The binder covered a patch of strands and loops on a DUF3833 domain-containing protein from Alphaproteobacteria, a surface where aliphatic and aromatic side chains lay among lysines and an arginine. All the complexes described here were modelled, and the outcomes were predicted from them, not measured.

Target sequence: MKNIIYLFIFLLINACSNMKLEDYKDKKPILKLEEYFNGKTIARGVFEDRFGNIKKSFKVFIDGSWDGKYLILKEDFIYDDGTKDYREWKLTKDQNNPNHYSGYADGVIGTASGSVSGNAFNWKYGFKLKVGNSTLNVKFDDWMFLQEDGYLINIAKVKKFGITLGRVILFFEKK

Starting minibinder, 67 residues: DDEDDDESEEELEERTDALGAAVLRYYIERGEVTGETSAEFFTEQEDKIIEAAENGIDTVEDFKAAQ

Predicted structure:
Amino acid sequence: MKNIIYLFIFLLINACSNMKLEDYKDKKPILKLEEYFNGKTIARGVFEDRFGNIKKSFKVFIDGSWDGKYLILKEDFIYDDGTKDYREWKLTKDQNNPNHYSGYADGVIGTASGSVSGNAFNWKYGFKLKVGNSTLNVKFDDWMFLQEDGYLINIAKVKKFGITLGRVILFFEKK
Amino acid sequence: DDEDDDESEEELEERTDALGAAVLRYYIERGEVTGETSAEFFTEQEDKIIEAAENGIDTVEDFKAAQ
């Protein structure tokens, strides 16, 4: 009994470490955004607020194209209340670091950027989030983990002043 | 018009984030923010916190007193 308890406590302490891209460098399958998102994908997901409530659910239909320089992601959102939205990302790879991407979409503050490592991708950007008739400037800390069979898990923290306001959780399926 | 004590935009952002985190945590921990009202609450506080930090306010008490 006592030995099992000590082992469990030790494992819990180690599990509280922050995620780092380097920790995924040997994980498979290897994620390359211009390969995964070239063509059509569908994502389904939710927004969970900081209190654990599911506030929205939605689908995203994504039509991606890679021309050798730019990855264009055309995203059509359908929310559970029937409203729709559109977002278009334009991403490029860094010439000096092919694991690094930068990009932009309407509503992004400055430039979005991030890197791949093994099966993982971390993407960070500021965003003007619409709240009723106003906007809230938030920061996204967005993680993607490629799974086998063309599935991708996406967990993004939405932050303000360093406080997590909620999470976007998405599941992607290549078509 | 800045002369000898220039605060960089990054330094101001850090102070603003520190004040904002303290203010939001204070109201969240007291139960004054709910899941039903949280987005509207955070939106209402954003400009107030930014303005307070720009005016040199750095504590929750001084923030509340300025409201």
């Amino acid at each position: 009994m006592k030995n099992i308890i000590y082992l469990f406590i030790f494992l819990l302490i180690n599990a509280c470490s922050n995620m780092k891209l380097e920790d995924y460098k040997d994980k498979k399958p290897i994620l390359k955004l211009e390969e995964y998102f070239n063509g059509k994908t569908i994502a389904r997901g939710v927004f969970e607020d900081r209190f654990g409530n599911i506030k929205k659910s939605f689908k995203v239909f994504i039509d991606g194209s890679w021309d050798g320089k730019y990855l264009i992601l055309k995203e059509d959102f359908i929310y559970d209340d029937g409203t729709k939205d559109y977002r278009e990302w334009k991403l490029t790879k860094d010439q000096n670091n092919p694991n690094h991407y930068s990009g932009y979409a309407d509503g992004v503050i400055g430039t979005a950027s991030g890197s791949v490592s093994g099966n993982a991708f971390n993407w960070k950007y500021g965003f003007k989030l619409k709240v009723g008739n106003s906007t809230l400037n938030v920061k996204f800390d967005d993680w993607m983990f490629l799974q086998e069979d063309g599935y991708l898990i996406n967990i993004a923290k939405v932050k303000k002043f360093g406080i997590t306001l909620g999470r976007v959780i998405l599941f992607f399926e290549k078509k | 018009d800045d002369e000898d004590d220039d605060e960089s935009e990054e330094e101001l952002e850090e102070r603003t984030d520190a004040l904002g985190a303290a203010v939001l945590r204070y109201y969240i921990e007291r139960g004054e923010v709910t899941g039903e009202t949280s987005a509207e609450f955070f939106t209402e506080q954003e400009d107030k916190i930014i303005e307070a930090a720009e005016n040199g306010i750095d504590t929750v008490e001084d923030f509340k007193a300025a409201q």

The binder presented two helices. From the first, Thr16, Asp17 and Leu24 lay against target Phe161, Ala21 met target Ile163, Ile28 reached target Arg50 and Phe51, and Glu13 paired with target Lys139. From the second, Phe42 rested on target Leu165 and Ile49 on target Phe161, while Glu46 engaged target Leu136, Asn137 and Lys160. Every swap was made in the binder, on the running best.

The first trial put methionine in place of Ile49 and gave a far poorer predicted binder. Methionine still touched target Phe161, but binder Leu24 lost that ring, and binder Glu46 lost target Leu136 and its hydrogen bond to the Asn137 backbone. The stiffer, branched isoleucine may have helped seat both helices.

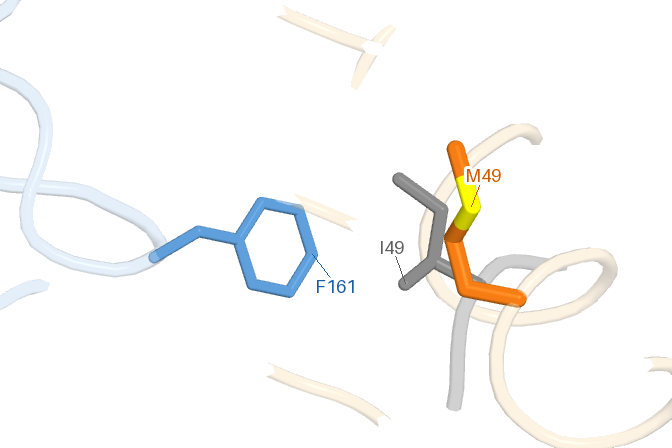
Methionine in place of Ile49 beside target Phe161, with the old side chain gray, the new one orange and the target blue. Each close-up shows one of several predicted models, with close polar atoms joined by dashes; only those that persist from model to model count as bonds in the text.

Isoleucine in place of Ala39, in the second helix, made a better predicted binder and became the running best. Alanine had only grazed target Val131, whereas isoleucine lay against both Val131 and Leu165, probably filling a hydrophobic gap. Binder Glu36 gained a salt bridge to target Lys55, and binder Phe42 reached target Lys160. Meanwhile binder Leu24 left target Phe161, Ile28 left target Arg50, and Glu46 lost its backbone hydrogen bond.

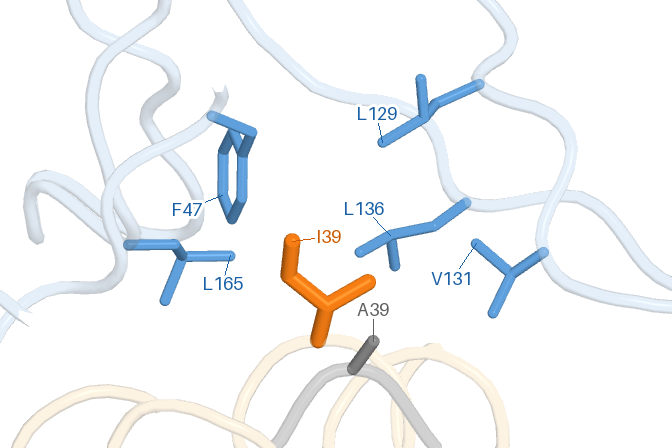
Isoleucine in place of Ala39, with target Phe47, Leu129, Val131, Leu136 and Leu165.

With methionine in place of Glu40, the design was neither a better nor a poorer predicted binder. A glancing contact with target Val131 became real packing, but to no evident benefit, and glutamate stayed.

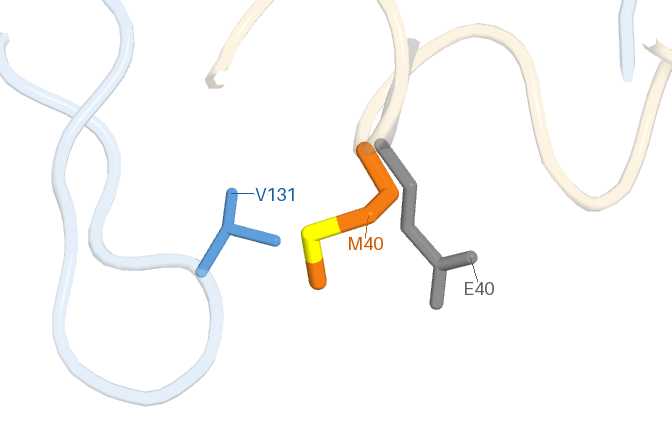
Methionine in place of Glu40 beside target Val131.

Leucines in place of both Asp17 and Glu46 produced a far poorer predicted binder. The aspartate had leaned on target Phe161, and the glutamate had touched target Leu136 and formed a salt bridge with Lys160. The variant could not be placed reliably on the target. Losing the lysine's polar partner was a plausible cause, though this trial did not separate the swaps.

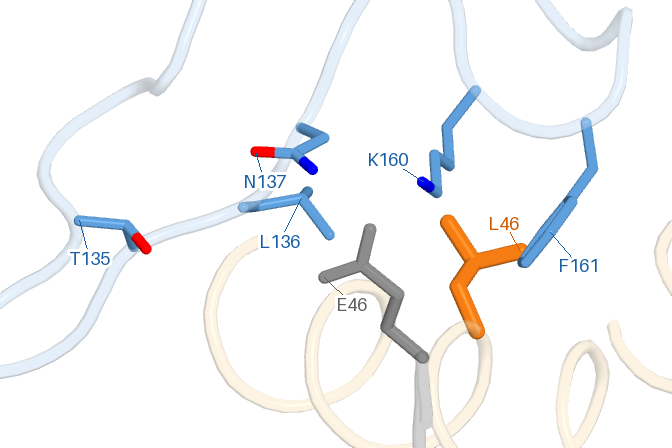
Leucine in place of Glu46, laid onto the earlier pose, with target Thr135, Leu136, Asn137, Lys160 and Phe161.

Glutamine in place of Glu46 yielded a better predicted binder and was carried forward. The salt bridge to target Lys160 became a hydrogen bond, packing extended from target Leu136 and Lys160 to Phe161, and the side chain bonded to the target backbone at Thr135 and Asn137. An amide both donates and accepts hydrogen bonds, which probably suited this exposed strand better than a carboxylate that only accepts.

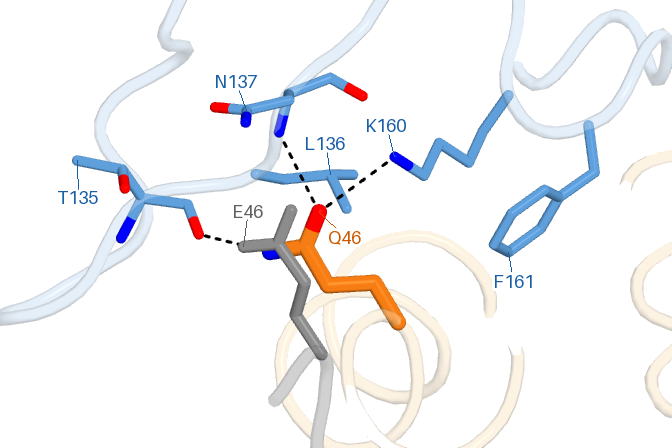
Glutamine in place of Glu46 among target Thr135, Leu136, Asn137, Lys160 and Phe161.

Tryptophan in place of Thr43, a helical turn away, made for a much poorer predicted binder. Threonine had sat against target Val131, and with the indole there was no trustworthy pose. The ring may simply have been too large.

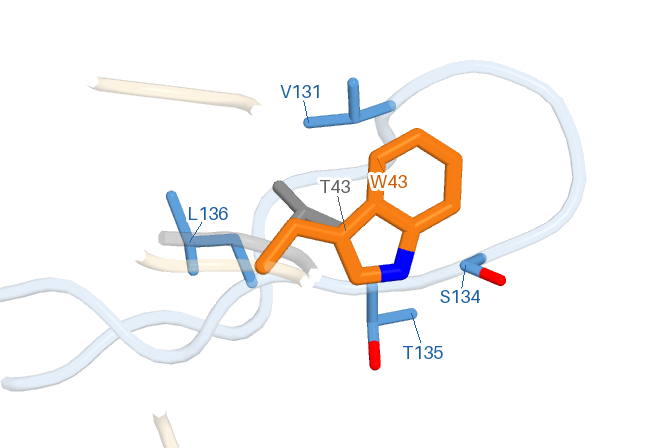
Tryptophan in place of Thr43, with target Val131, Ser134, Thr135 and Leu136.

Asparagine in place of Thr43 also gave a far poorer predicted binder. It kept the contact with target Val131 and added a hydrogen bond to target Ser134, so the contacts did not explain the loss. Perhaps threonine's branched shape and methyl group fitted the valine better.

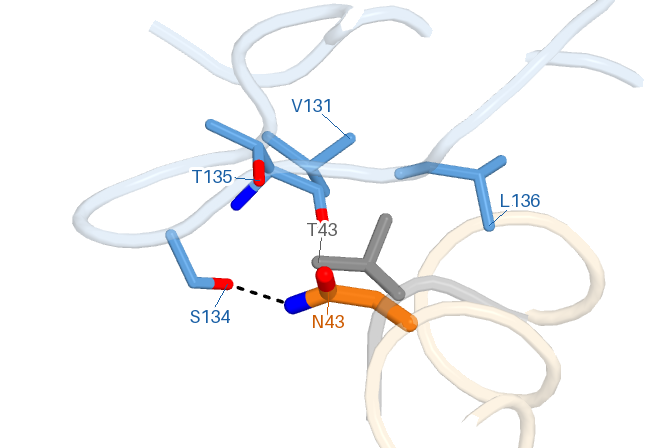
Asparagine in place of Thr43 near target Val131, Ser134, Thr135 and Leu136.

The next trial combined glutamate in place of Asp5 with threonine in place of Ser38, and this better predicted binder became the running best. Binder position 5, in a loop, made no lasting target contact in either form, and position 38, in the second helix, only brushed target Arg50 and Leu165 before and after. Binder Glu36 lost target Lys55, and binder Ile39 lost a contact with target Phe47. None of this accounted for the gain, and neither swap could be credited alone.

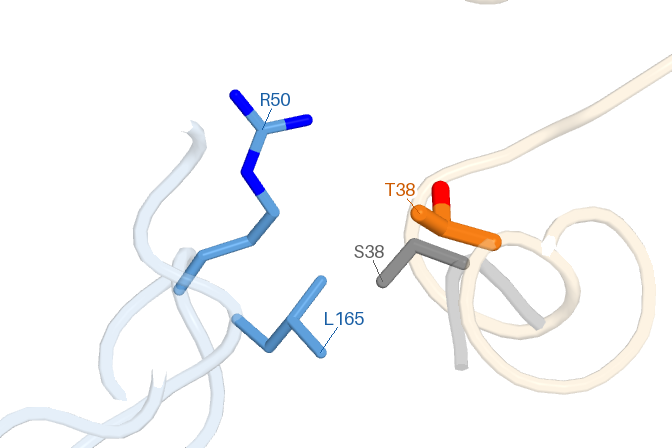
Threonine in place of Ser38, with target Arg50 and Leu165.

Tyrosine in place of Gly20, together with isoleucine in place of Ala21, left a far poorer predicted binder. These small first-helix residues had faced the target, the glycine skimming Phe161 and the alanine resting on Ile163. No dependable pose emerged, suggesting too little room for one or both replacements.

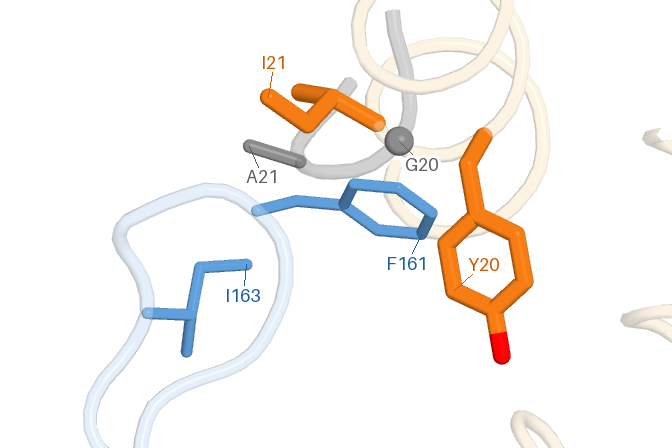
Tyrosine in place of Gly20 and isoleucine in place of Ala21, with target Phe161 and Ile163.

Tyrosine in place of Leu24 gave a comparable predicted binder and was not kept. By now the leucine lay against target Ile163, and tyrosine did the same, its ring finding no new partner.

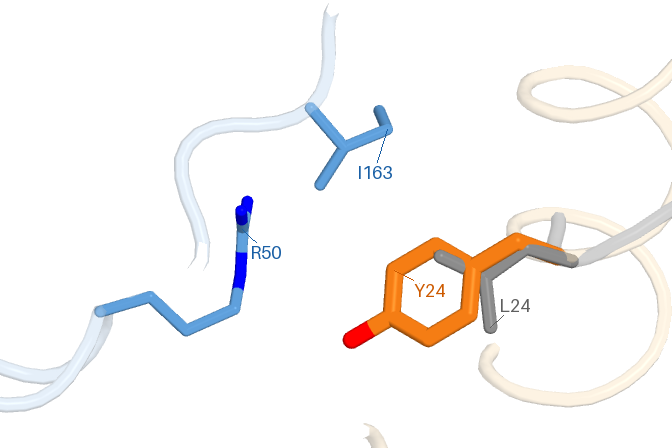
Tyrosine in place of Leu24 near target Arg50 and Ile163.

With glutamate in place of Asp17 and asparagine in place of Phe42, the design was a far poorer predicted binder. The aspartate had touched target Phe161, while the phenylalanine had spanned target Leu136, Lys160, Phe161 and Leu165. The variant had no well-defined placement. I would suspect the small polar amide in that hydrophobic cluster, but neither swap was tested alone.

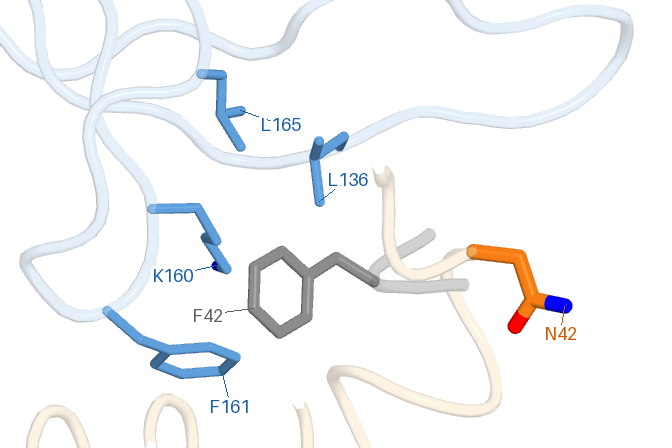
Asparagine in place of Phe42, laid onto the earlier pose, with target Leu136, Lys160, Phe161 and Leu165.

Methionine in place of Phe42, paired with aspartate in place of Gln46, also made a much poorer predicted binder. Methionine kept the ring's partners. Aspartate held target Leu136 and the Asn137 backbone and formed a salt bridge with Lys160, but lost target Phe161 and the Thr135 hydrogen bond. In the first helix, Asp17 gained a salt bridge to target Lys139, while Thr16 left target Phe161 and Ala21 and Leu24 left target Ile163. Together the swaps seemed to have shifted that helix, and the new charge pairs did not compensate.

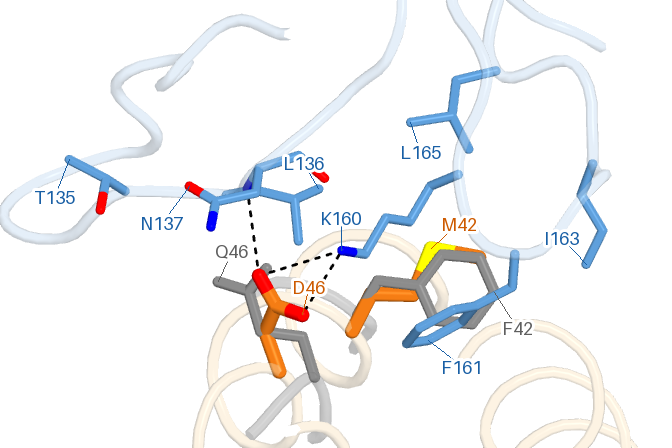
Methionine in place of Phe42 and aspartate in place of Gln46, with target Thr135, Leu136, Asn137, Lys160, Phe161, Ile163 and Leu165.

Alanine in place of Leu24 resulted in a poorer predicted binder. It scarcely reached target Ile163, which both leucine and tyrosine had covered, so the position appeared to need a side chain long enough to bridge the gap.

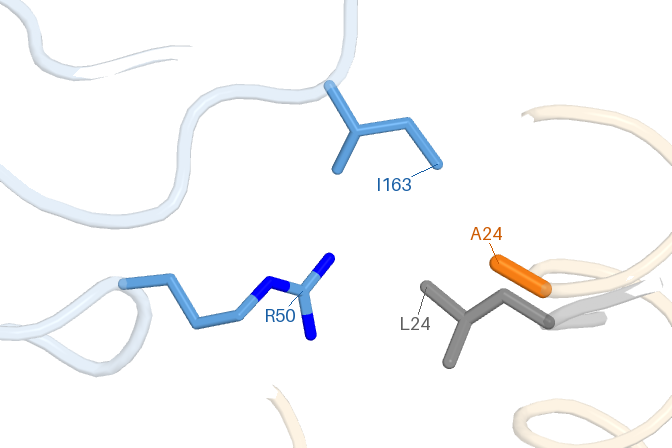
Alanine in place of Leu24, with target Arg50 and Ile163.

Asparagine in place of Gln46 and glycine in place of Ile49 together gave a far poorer predicted binder. Both original residues had touched target Phe161, and the glutamine had supplied hydrogen bonds to the target backbone. With no reliable pose, the cause remained open: the shorter amide may have fallen short, and glycine both removes packing and tends to loosen a helix.

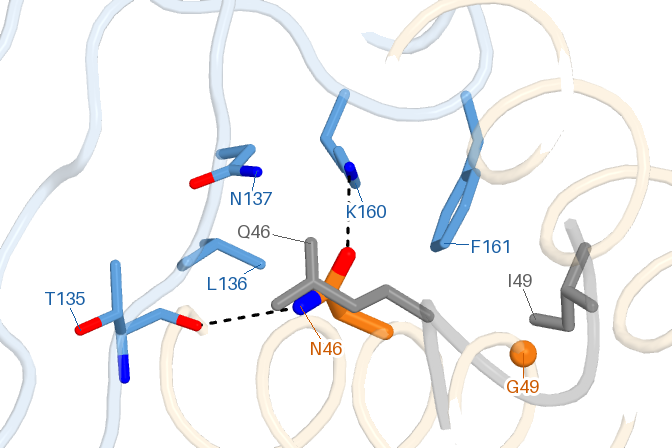
Asparagine in place of Gln46 and glycine in place of Ile49, with target Thr135, Leu136, Asn137, Lys160 and Phe161.

Leucine in place of Asp17, this time alone, made a poorer predicted binder. Either residue lay against target Phe161, so the contacts offered no reason. The drop was milder than when binder position 46 had also become leucine, hinting that the second swap had added harm, although the running best had changed since.

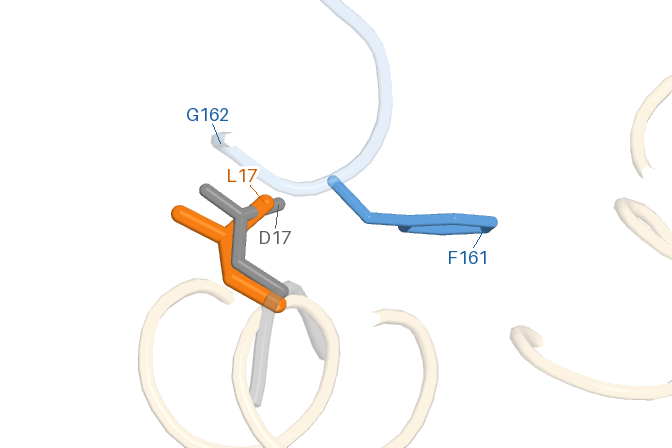
Leucine in place of Asp17 beside target Phe161 and Gly162.

Histidine in place of Thr43 produced a much poorer predicted binder. Like asparagine, it retained target Val131 and added a hydrogen bond to target Ser134, again suggesting that this bond could not make up for threonine's fit.

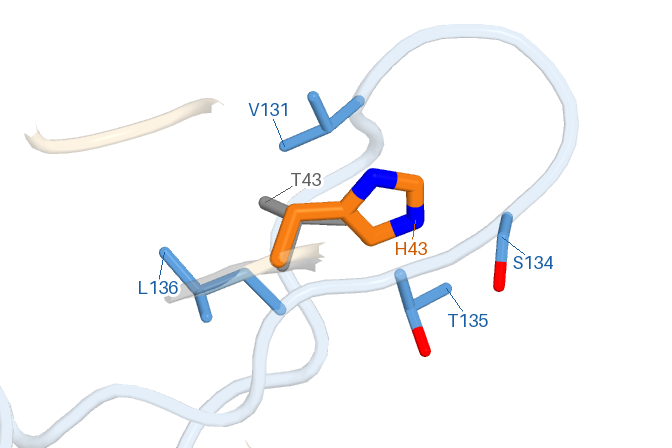
Histidine in place of Thr43, with target Val131, Ser134, Thr135 and Leu136.

Leucine in place of Phe42 left an about equally good predicted binder, and phenylalanine stayed. Leucine reached the same target residues, Leu136, Lys160, Phe161 and Leu165, although binder Gln46 slipped off target Phe161. Hydrophobic bulk apparently mattered more here than aromaticity.

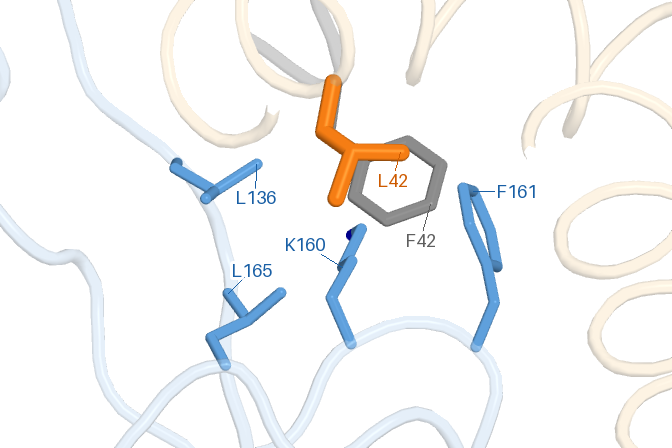
Leucine in place of Phe42 among target Leu136, Lys160, Phe161 and Leu165.

Glutamine in place of Thr43 gave a poorer predicted binder. It kept target Val131, bonded to that residue's backbone and reached target Leu136. These additions may have softened the loss relative to the other swaps here, but compact threonine was still preferred.

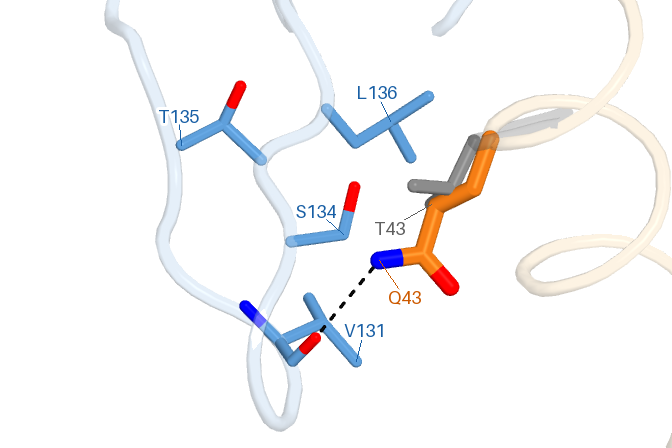
Glutamine in place of Thr43 near target Val131, Ser134, Thr135 and Leu136.

The overall best carried glutamate in place of Asp5, threonine in place of Ser38, isoleucine in place of Ala39 and glutamine in place of Glu46. It was a far better predicted binder than the start, with a confidently modelled interface.

Final sequence: DDEDEDESEEELEERTDALGAAVLRYYIERGEVTGETTIEFFTEQQDKIIEAAENGIDTVEDFKAAQ

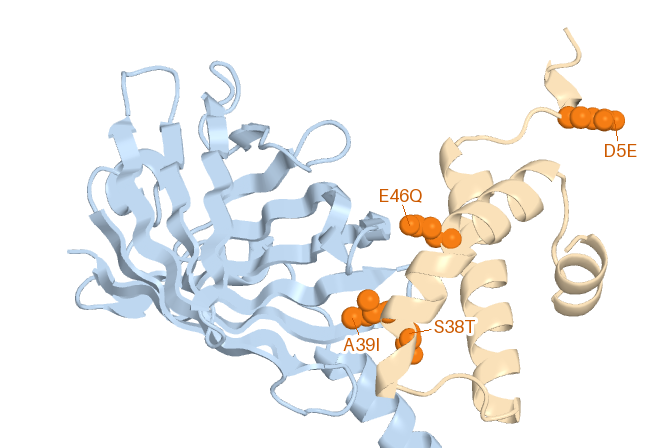
The whole final complex, with the target pale blue, the binder pale orange and the side chains that differ from the start as orange spheres.

The predictions favored a second helix that combined hydrophobic packing with a well-placed amide: isoleucine at 39 and compact threonine at 43 against target Val131, phenylalanine or leucine at 42 in the cluster around target Leu136 and Leu165, isoleucine at 49 on target Phe161, and glutamine at 46 bonding to the target's strand backbone and Lys160. On the first helix, they favored keeping Asp17 beside target Phe161, the small pair at 20 and 21, and leucine or tyrosine at 24 to reach target Ile163. They disfavored larger or more polar residues at binder position 43, methionine at 49, leucine at 17 and alanine at 24, as well as paired swaps that shortened or removed the polar side chain at 46 or put asparagine at 42. An added hydrogen bond or salt bridge was not by itself enough to improve predicted binding.